Client: What surface does this minibinder cover? The target is a RimJ/RimL family protein N-acetyltransferase from Acidaminobacter.

Target: MQRILETERLLLREFIEEDAEELFVLENDPEVTRHAISTSGLELSFSDCEKAVKRQRQYYKKHPGLGIWVVVLKENGEFVGWAGLKHVDHSKEIEMSMRFQKTYWNQGFAAEVGAALIRYGFEVLDLKRIVAASRPEHGASKRFLEKIGMHLTDPRLFYEADVHSYVIERPSEQ

Starting design: MKSEETLKKMARDVKYVYDNSGGFPSFFGQVLLSEALDEMKSSPELVSYLKEEFDIEDDEELYRELFREYKLSSSSYAQ

A model of the two together, with the target as the first chain:
């Protein structure tokens, strides 16, 4: 089990096969996924989650230091959700992404993880910048992304889609 | 409707996203997968191109592969 980074309250570690059950619960919670595009009653199966975990574990091997990781509470090991830094699928740009169980919302965990991911990306991975995207109607995303220092930008610079796009650039060494 | 060239490009782009996502596509992947899933409802040509790209014979299996990627492709920053 590969530990990636720690925050004050949280630990980020690689997915293992046993995490498929918690992923299944998270991804089938309608409150967590309500901003996803509607799907005519389709749900992820447990087997779908097992496959996703296996494929993400291959991603770690191909892209050391990048990926989507499990987020757990340090105090008791409870599953909070997932978060990470990965390629925007068609480019060299690095996107921050996360999804947490509803019981962990409004406790500052997203900001804690987001800030830690940004520091990790700049200091450990030597990235020049980190991007993120959100749906225009999701106002909580805007406030959160700005809180951790990201700025709205022209989506055509990093995504080939009409979304709200955010960027944070590594501070100049000047 | 969309041209043959456009639908073939869409199928290749979907396969590229699938191959590079690690099971969790970027937000770009979410938009593309959503468009493809919607287009499949009215385009047997797109379904055919996707079946070729994925080497999948069964329509339901193809749909499930794309649905899984789509479902896992979105972020929620609700904090």
């Amino acid at each position: 089990m590969q530990r990636i980074l720690e925050t004050e309250r949280l630990l980020l570690r690689e997915f293992i096969e046993e995490d498929a059950e918690e992923l299944f619960v998270l991804e089938n919670d309608p409150e967590v996924t309500r901003h996803a595009i509607s799907t005519s009653g389709l749900e992820l199966s447990f087997s779908d989650c097992e496959k996703a975990v296996k494929r993400q574990r291959q991603y770690y091997k191909k892209h050391p230091g990048l990926g989507i990781w499990v987020v757990v509470l340090k105090e008791n090991g409870e599953f909070v959700g997932w978060a990470g830094l990965k390629h925007v699928d068609h480019s060299k740009e690095i996107e921050m992404s996360m999804r947490f169980q509803k019981t962990y919302w409004n406790q500052g965990f997203a900001a804690e993880v987001g800030a830690a991911l940004i520091r990790y990306g700049f200091e450990v991975l030597d990235l020049k910048r980190i991007v993120a995207a959100s749906r225009p109607e999701h106002g909580a995303s805007k406030r959160f992304l700005e809180k951790i220092g990201m700025h709205l930008t022209d989506p055509r610079l990093f995504y080939e889609a009409d979304v709200h796009s955010y960027v944070i650039e590594r501070p100049s060494e000047q | 409707m969309k041209s043959e060239e456009t639908l073939k490009k869409m199928a290749r782009d979907v396969k590229y996203v699938y191959d590079n996502s690690g099971g969790f596509p970027s937000f770009f992947g979410q938009v593309l997968l959503s468009e493809a899933l919607d287009e499949m409802k009215s385009s047997p040509e797109l379904v055919s191109y996707l079946k070729e790209e994925f080497d999948i014979e069964d329509d339901e299996e193809l749909y499930r592969e794309l649905f899984r990627e789509y479902k896992l492709s979105s972020s929620s920053y609700a904090q």

Consultant: It covers several strands and their surrounding helices and loops, a mix of nonpolar patches, charged side chains and exposed backbone. The structures, and every verdict on whether binding rises, falls or holds, are computed rather than measured.

Client: What do the binder substitutions S26I and R68Y do?

Consultant: Predicted binding is weaker. Binder Ser26 hydrogen-bonds to the side chain and backbone of target Asp89, whereas isoleucine has no hydroxyl and packs elsewhere. Binder Tyr68 gains a hydrogen bond to target Arg55 but lacks arginine's salt bridge to target Asp48. Either loss could matter. The start remains the reference, the best design so far.

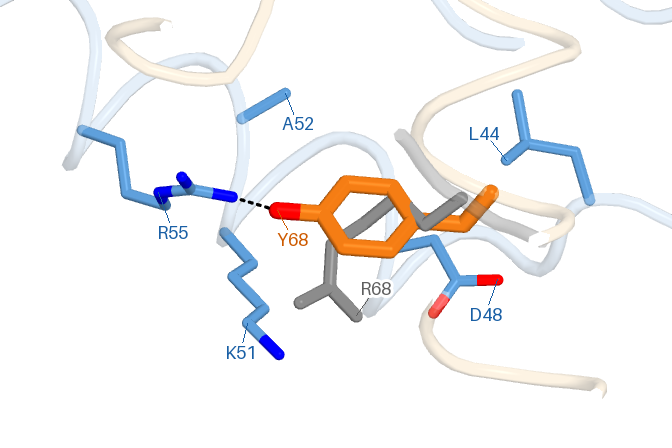
R68Y beside target Leu44, Asp48, Lys51 and Arg55, with the old side chain gray, the new one orange and target residues blue. These views use one predicted model apiece and draw its polar contacts as dashes; a bond that most other predictions lack is treated as absent in the text.

Client: What about S26K with Q79I?

Consultant: This variant is expected to be a far weaker binder. It cannot be placed reliably, so its contacts are unknown. It removes the serine that bonds to target Asp89 and the glutamine resting on target Trp105.

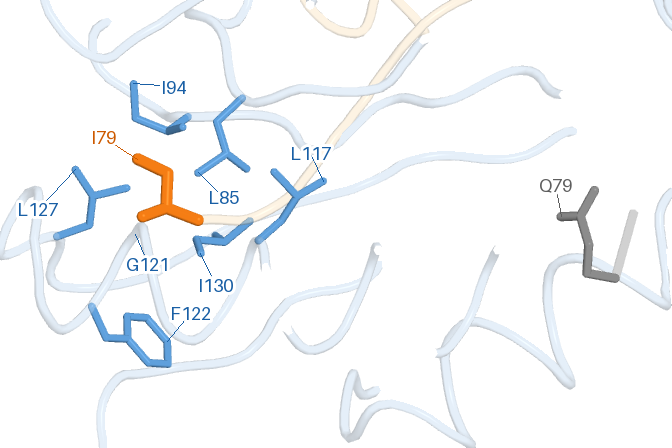
Q79I, overlaid on the reference pose, with target Leu85, Ile94, Leu117 and Phe122.

Client: And F27I, V31L and R64V together?

Consultant: The modelled interface improves, and this becomes the reference. Binder Ile27 leaves target Ala133 through Arg135 and lies against Tyr159 and Val163. Binder Leu31 only grazes the target, and Val64 gives up a salt bridge to target Asp48. These local changes do not explain the gain, though new hydrogen bonds from binder Ser73 and Ser74 to the target's strand may contribute.

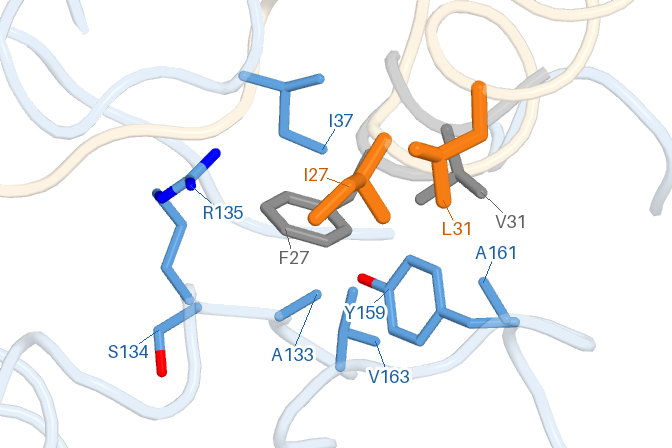
F27I and V31L near target Ile37, Tyr159, Ala161 and Val163.

Client: How do F67I and Q79N fare?

Consultant: Predicted binding is about the same, so the reference stays. Binder Ile67 only brushes target Leu42, where phenylalanine packs. Binder Asn79 loses target Ala140 but keeps Trp105 and a backbone bond to Asn106, so the shorter amide seems to do much the same job.

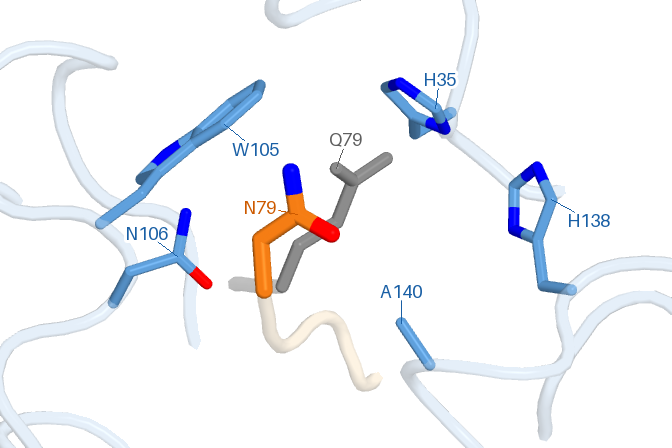
Q79N with target Trp105, Asn106 and Ala140.

Client: What happens with S21N, F24Q and S76A?

Consultant: The variant is far inferior by the score, with no dependable placement. In the reference, binder Phe24 nestles among target Phe15, Leu23, Ile68 and Trp82, a nonpolar pocket that probably suits glutamine poorly. However, binder Ser21 and Ser76, which bond to target Arg55 and Met98, change too.

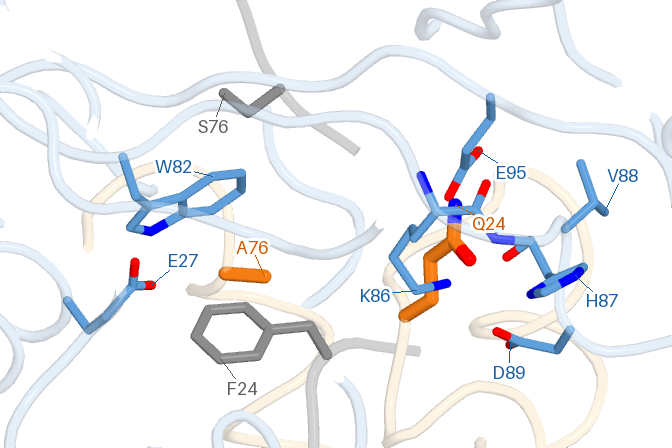
F24Q and S76A, overlaid on the reference pose, with target Glu27, Trp82, Lys86 and Glu95.

Client: And S26G with A78L?

Consultant: This pair underperforms in silico. Binder Gly26 keeps the backbone bond to target Asp89 but cannot supply serine's hydroxyl bonds. Binder Leu78 meets target Phe144 in place of Phe100 and Trp105, and binder Ser74 loses its bonds to the strand, suggesting that the tail shifts.

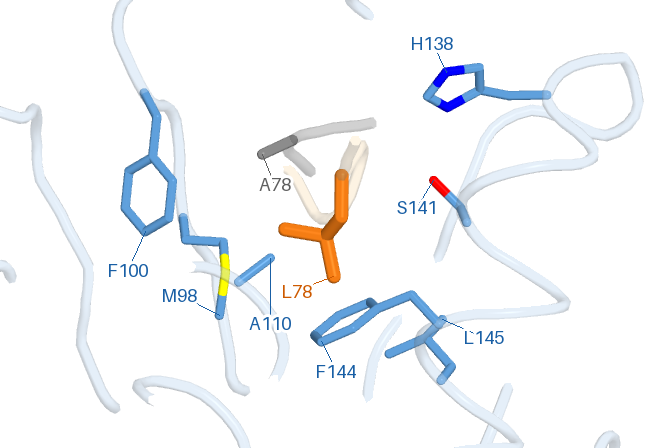
A78L among target Met98, Phe100 and Phe144.

Client: What comes of Y16F, E69K and S76D?

Consultant: Predicted binding is far weaker, and the binder's position is uncertain. E69K puts a positive charge where glutamate pairs with target Arg55, which could repel. S76D adds a charge near nonpolar target Met98, and Y16F removes a hydroxyl from the ring against target His90. Their effects cannot be separated.

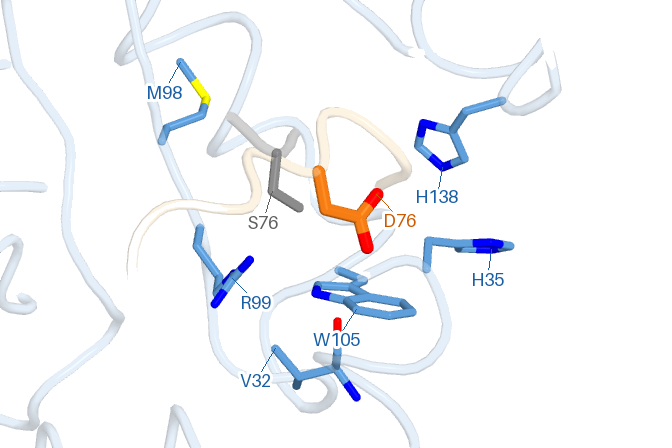
S76D near target His35, Met98, Arg99 and Trp105.

Client: How about S74A and Y77S?

Consultant: The modelled interface deteriorates. Binder Tyr77 fills a nonpolar patch including target Met96, Met98, Phe144 and Leu145, while the small serine makes just a backbone bond to target Ser141. Binder Ala74 touches target Trp82 but loses the bonds to Glu95 and Ser97. Lost packing and lost hydrogen bonds are both plausible costs.

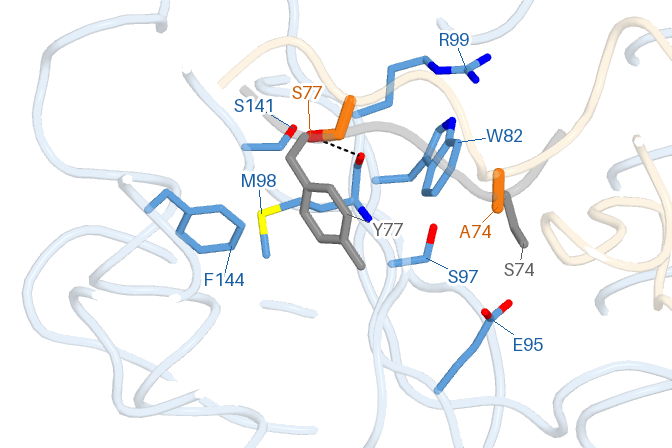
Y77S and S74A with target Trp82, Glu95, Met98 and Ser141.

Client: What about S21A with F24L?

Consultant: This is expected to be a much weaker binder, and no trustworthy arrangement emerges. Leucine is still nonpolar, so the pocket by target Trp82 may need the size and flat face of a ring. Alanine also cannot make serine's hydrogen bond to target Arg55, which leaves that inference tentative.

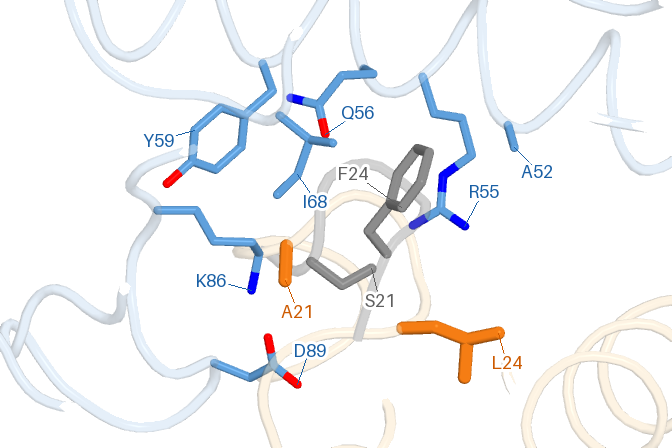
F24L and S21A, overlaid on the reference pose, with target Arg55, Gln56 and Ile68.

Client: And G23A plus S26F?

Consultant: The variant underperforms badly in silico, without a settled binding mode. Binder Gly23 skims target Ala52 and Arg55, in the same loop as binder Ser26. Alanine may restrict that loop's shape, while phenylalanine puts bulk in place of the hydroxyl that serves target Asp89.

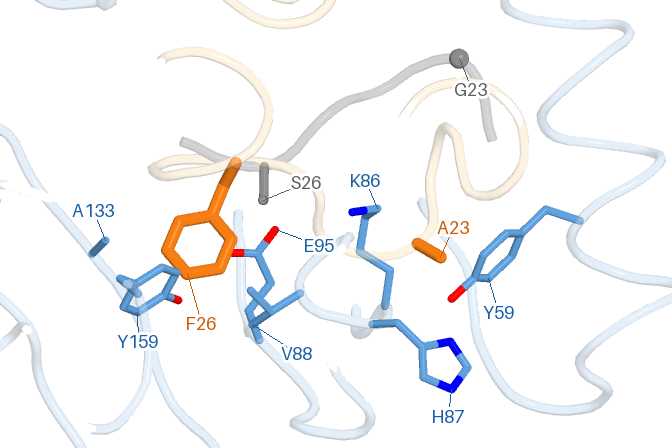
S26F and G23A, overlaid on the reference pose, with target Tyr59, Lys86, Val88 and Glu95.

Client: What do I27Y and S76F give?

Consultant: Predicted binding is stronger, making this the new reference. Binder Tyr27 regains the starting ring's contacts with target Glu95 and Ala133 through Arg135, while keeping Tyr159 and Val163. Binder Phe76 trades serine's backbone bond for packing against target Met96, Met98, Ala132, Phe144 and Leu145, the patch previously held by binder Tyr77. Both rings plausibly help by covering more surface, though neither is tested alone.

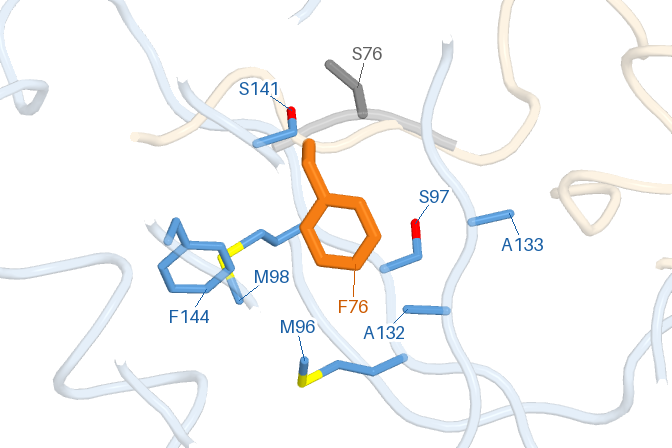
S76F with target Met96, Met98, Ala132 and Phe144.

Client: How do N20E and V64R compare with that?

Consultant: The variant is superior by the score and becomes the reference. Both old side chains hardly reach the target. Binder Glu20 now forms a salt bridge with target Lys62, and the restored Arg64 pairs with target Asp48 and bonds to the backbone of Glu43. Matching the target's charges is the likely benefit.

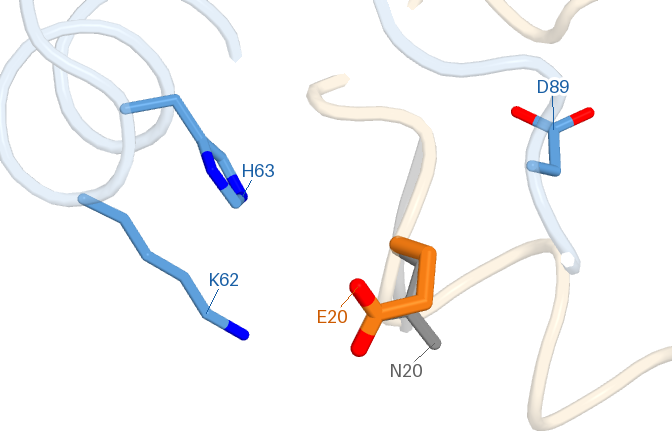
N20E beside target Lys62, His63 and Asp89.

Client: What about E20V with S26H?

Consultant: Predicted binding is much weaker, and the complex is too uncertain to read contacts from. Valine cannot form the salt bridge to target Lys62, and histidine may be too large to reproduce serine's bonds to target Asp89.

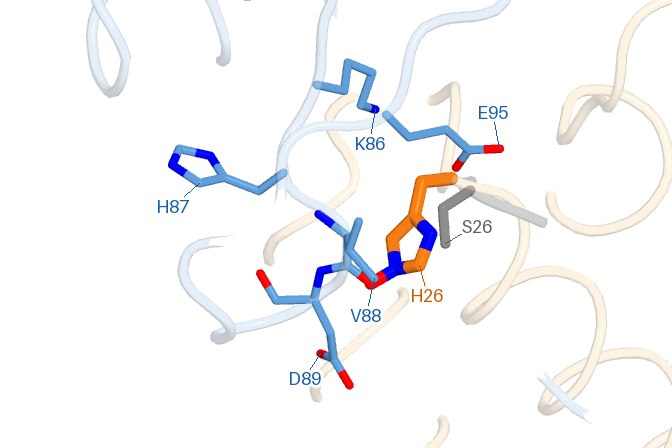
S26H near target Lys86, Val88, Asp89 and Glu95.

Client: And G22Q, Y27F and S74N?

Consultant: The modelled interface deteriorates sharply, which the contacts do not readily explain. Binder Gln22 keeps the backbone bonds to target Gln56 and adds packing, Asn74 bonds to target Glu95 and now Ser97, and Phe27 exchanges target Tyr159 for Arg135. Perhaps the loop needs a backbone shape that glycine adopts more easily.

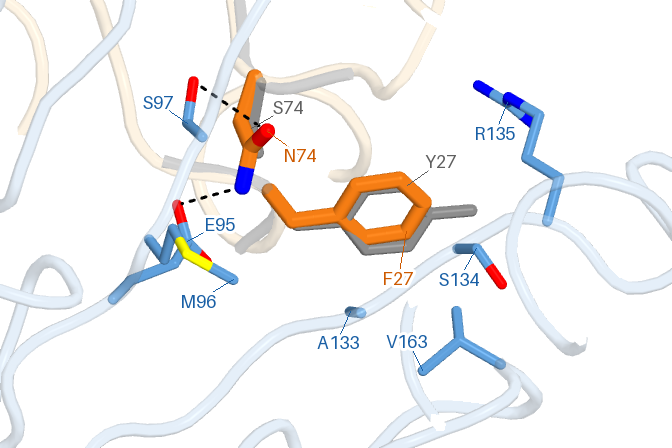
Y27F and S74N with target Glu95, Ser97, Ala133 and Arg135.

Client: What follows from E65F and F67G?

Consultant: The variant is expected to be a far weaker binder. Binder Phe65 finds no lasting partner, whereas glutamate pairs with target Lys51. Binder Gly67 gives up the ring's packing along target Leu42 through Leu44 and may loosen its own helix. The salt bridge from binder Arg64 to target Asp48 also disappears.

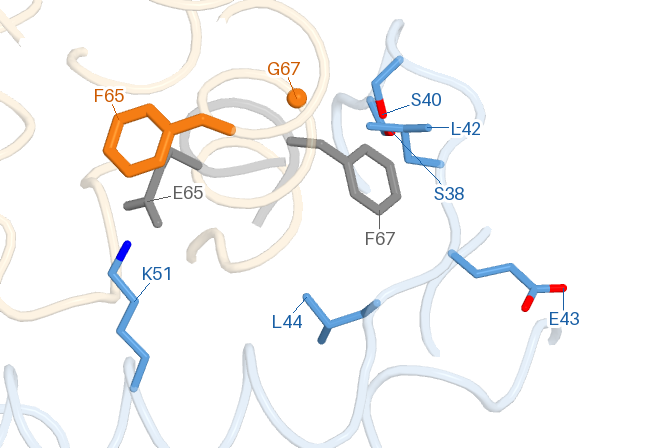
F67G and E65F with target Leu42, Glu43, Leu44 and Lys51.

Client: How about G22D and Y70T?

Consultant: This pair is far inferior by the score. Binder Asp22 gains salt bridges to target Arg55 and Lys62, but binder Glu20 loses its own to that lysine. Binder Thr70 lacks tyrosine's contact with target Ile37, and binder Tyr77 loses its backbone bonds to target Met98 and Phe100. These losses, or the missing glycine, may outweigh the new charge pairs.

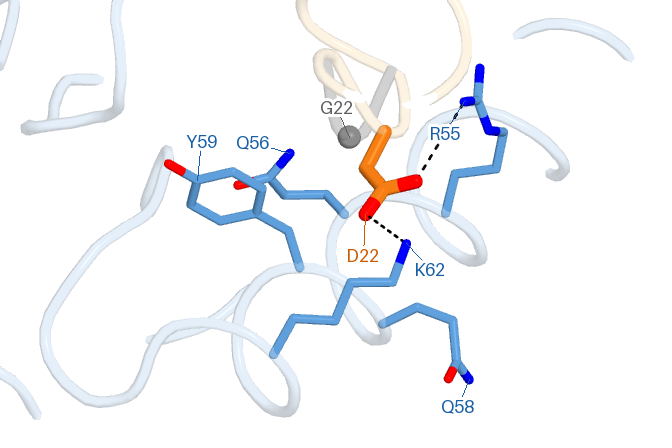
G22D beside target Arg55, Gln56, Tyr59 and Lys62.

Client: Which design is best overall?

Consultant: The one carrying N20E, F27Y, V31L and S76F relative to the start, with binder Arg64 restored. Its predicted binding is far stronger than the starting design's, and its interface is modelled with confidence.

Its sequence is: MKSEETLKKMARDVKYVYDESGGFPSYFGQLLLSEALDEMKSSPELVSYLKEEFDIEDDEELYRELFREYKLSSSFYAQ

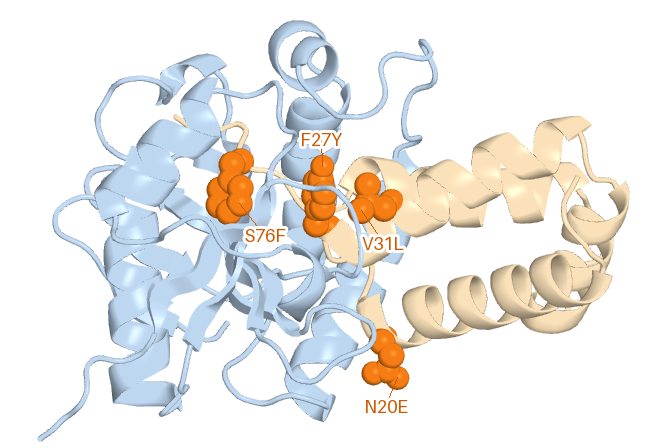
The whole final complex, with the target pale blue, the binder pale orange and side chains that differ from the start as orange spheres.

Client: So what does this target want from a binder?

Consultant: The substitutions come in groups, so each preference is an inference. The predictions favor aromatic rings on the target's nonpolar patches: binder Phe24 by target Trp82, binder Tyr27 by target Ala133 and Val163, and binder Phe76 by target Met98 and Phe144. They favor small hydroxyl side chains facing acids, with binder Ser26 at target Asp89 and binder Ser74 at target Glu95. They also favor complementary charges, with binder Glu20, Glu65 and Glu69 facing target Lys62, Lys51 and Arg55, and binder Arg64 and Arg68 facing target Asp48.

They argue against replacing binder Gly22, Phe24 or Ser26, since every variant that does so falls behind. Swapping the binder's rings at 67, 70 or 77 for much smaller residues also looks risky, although isoleucine at 67 appears tolerated. Extra contacts alone do not ensure stronger predicted binding.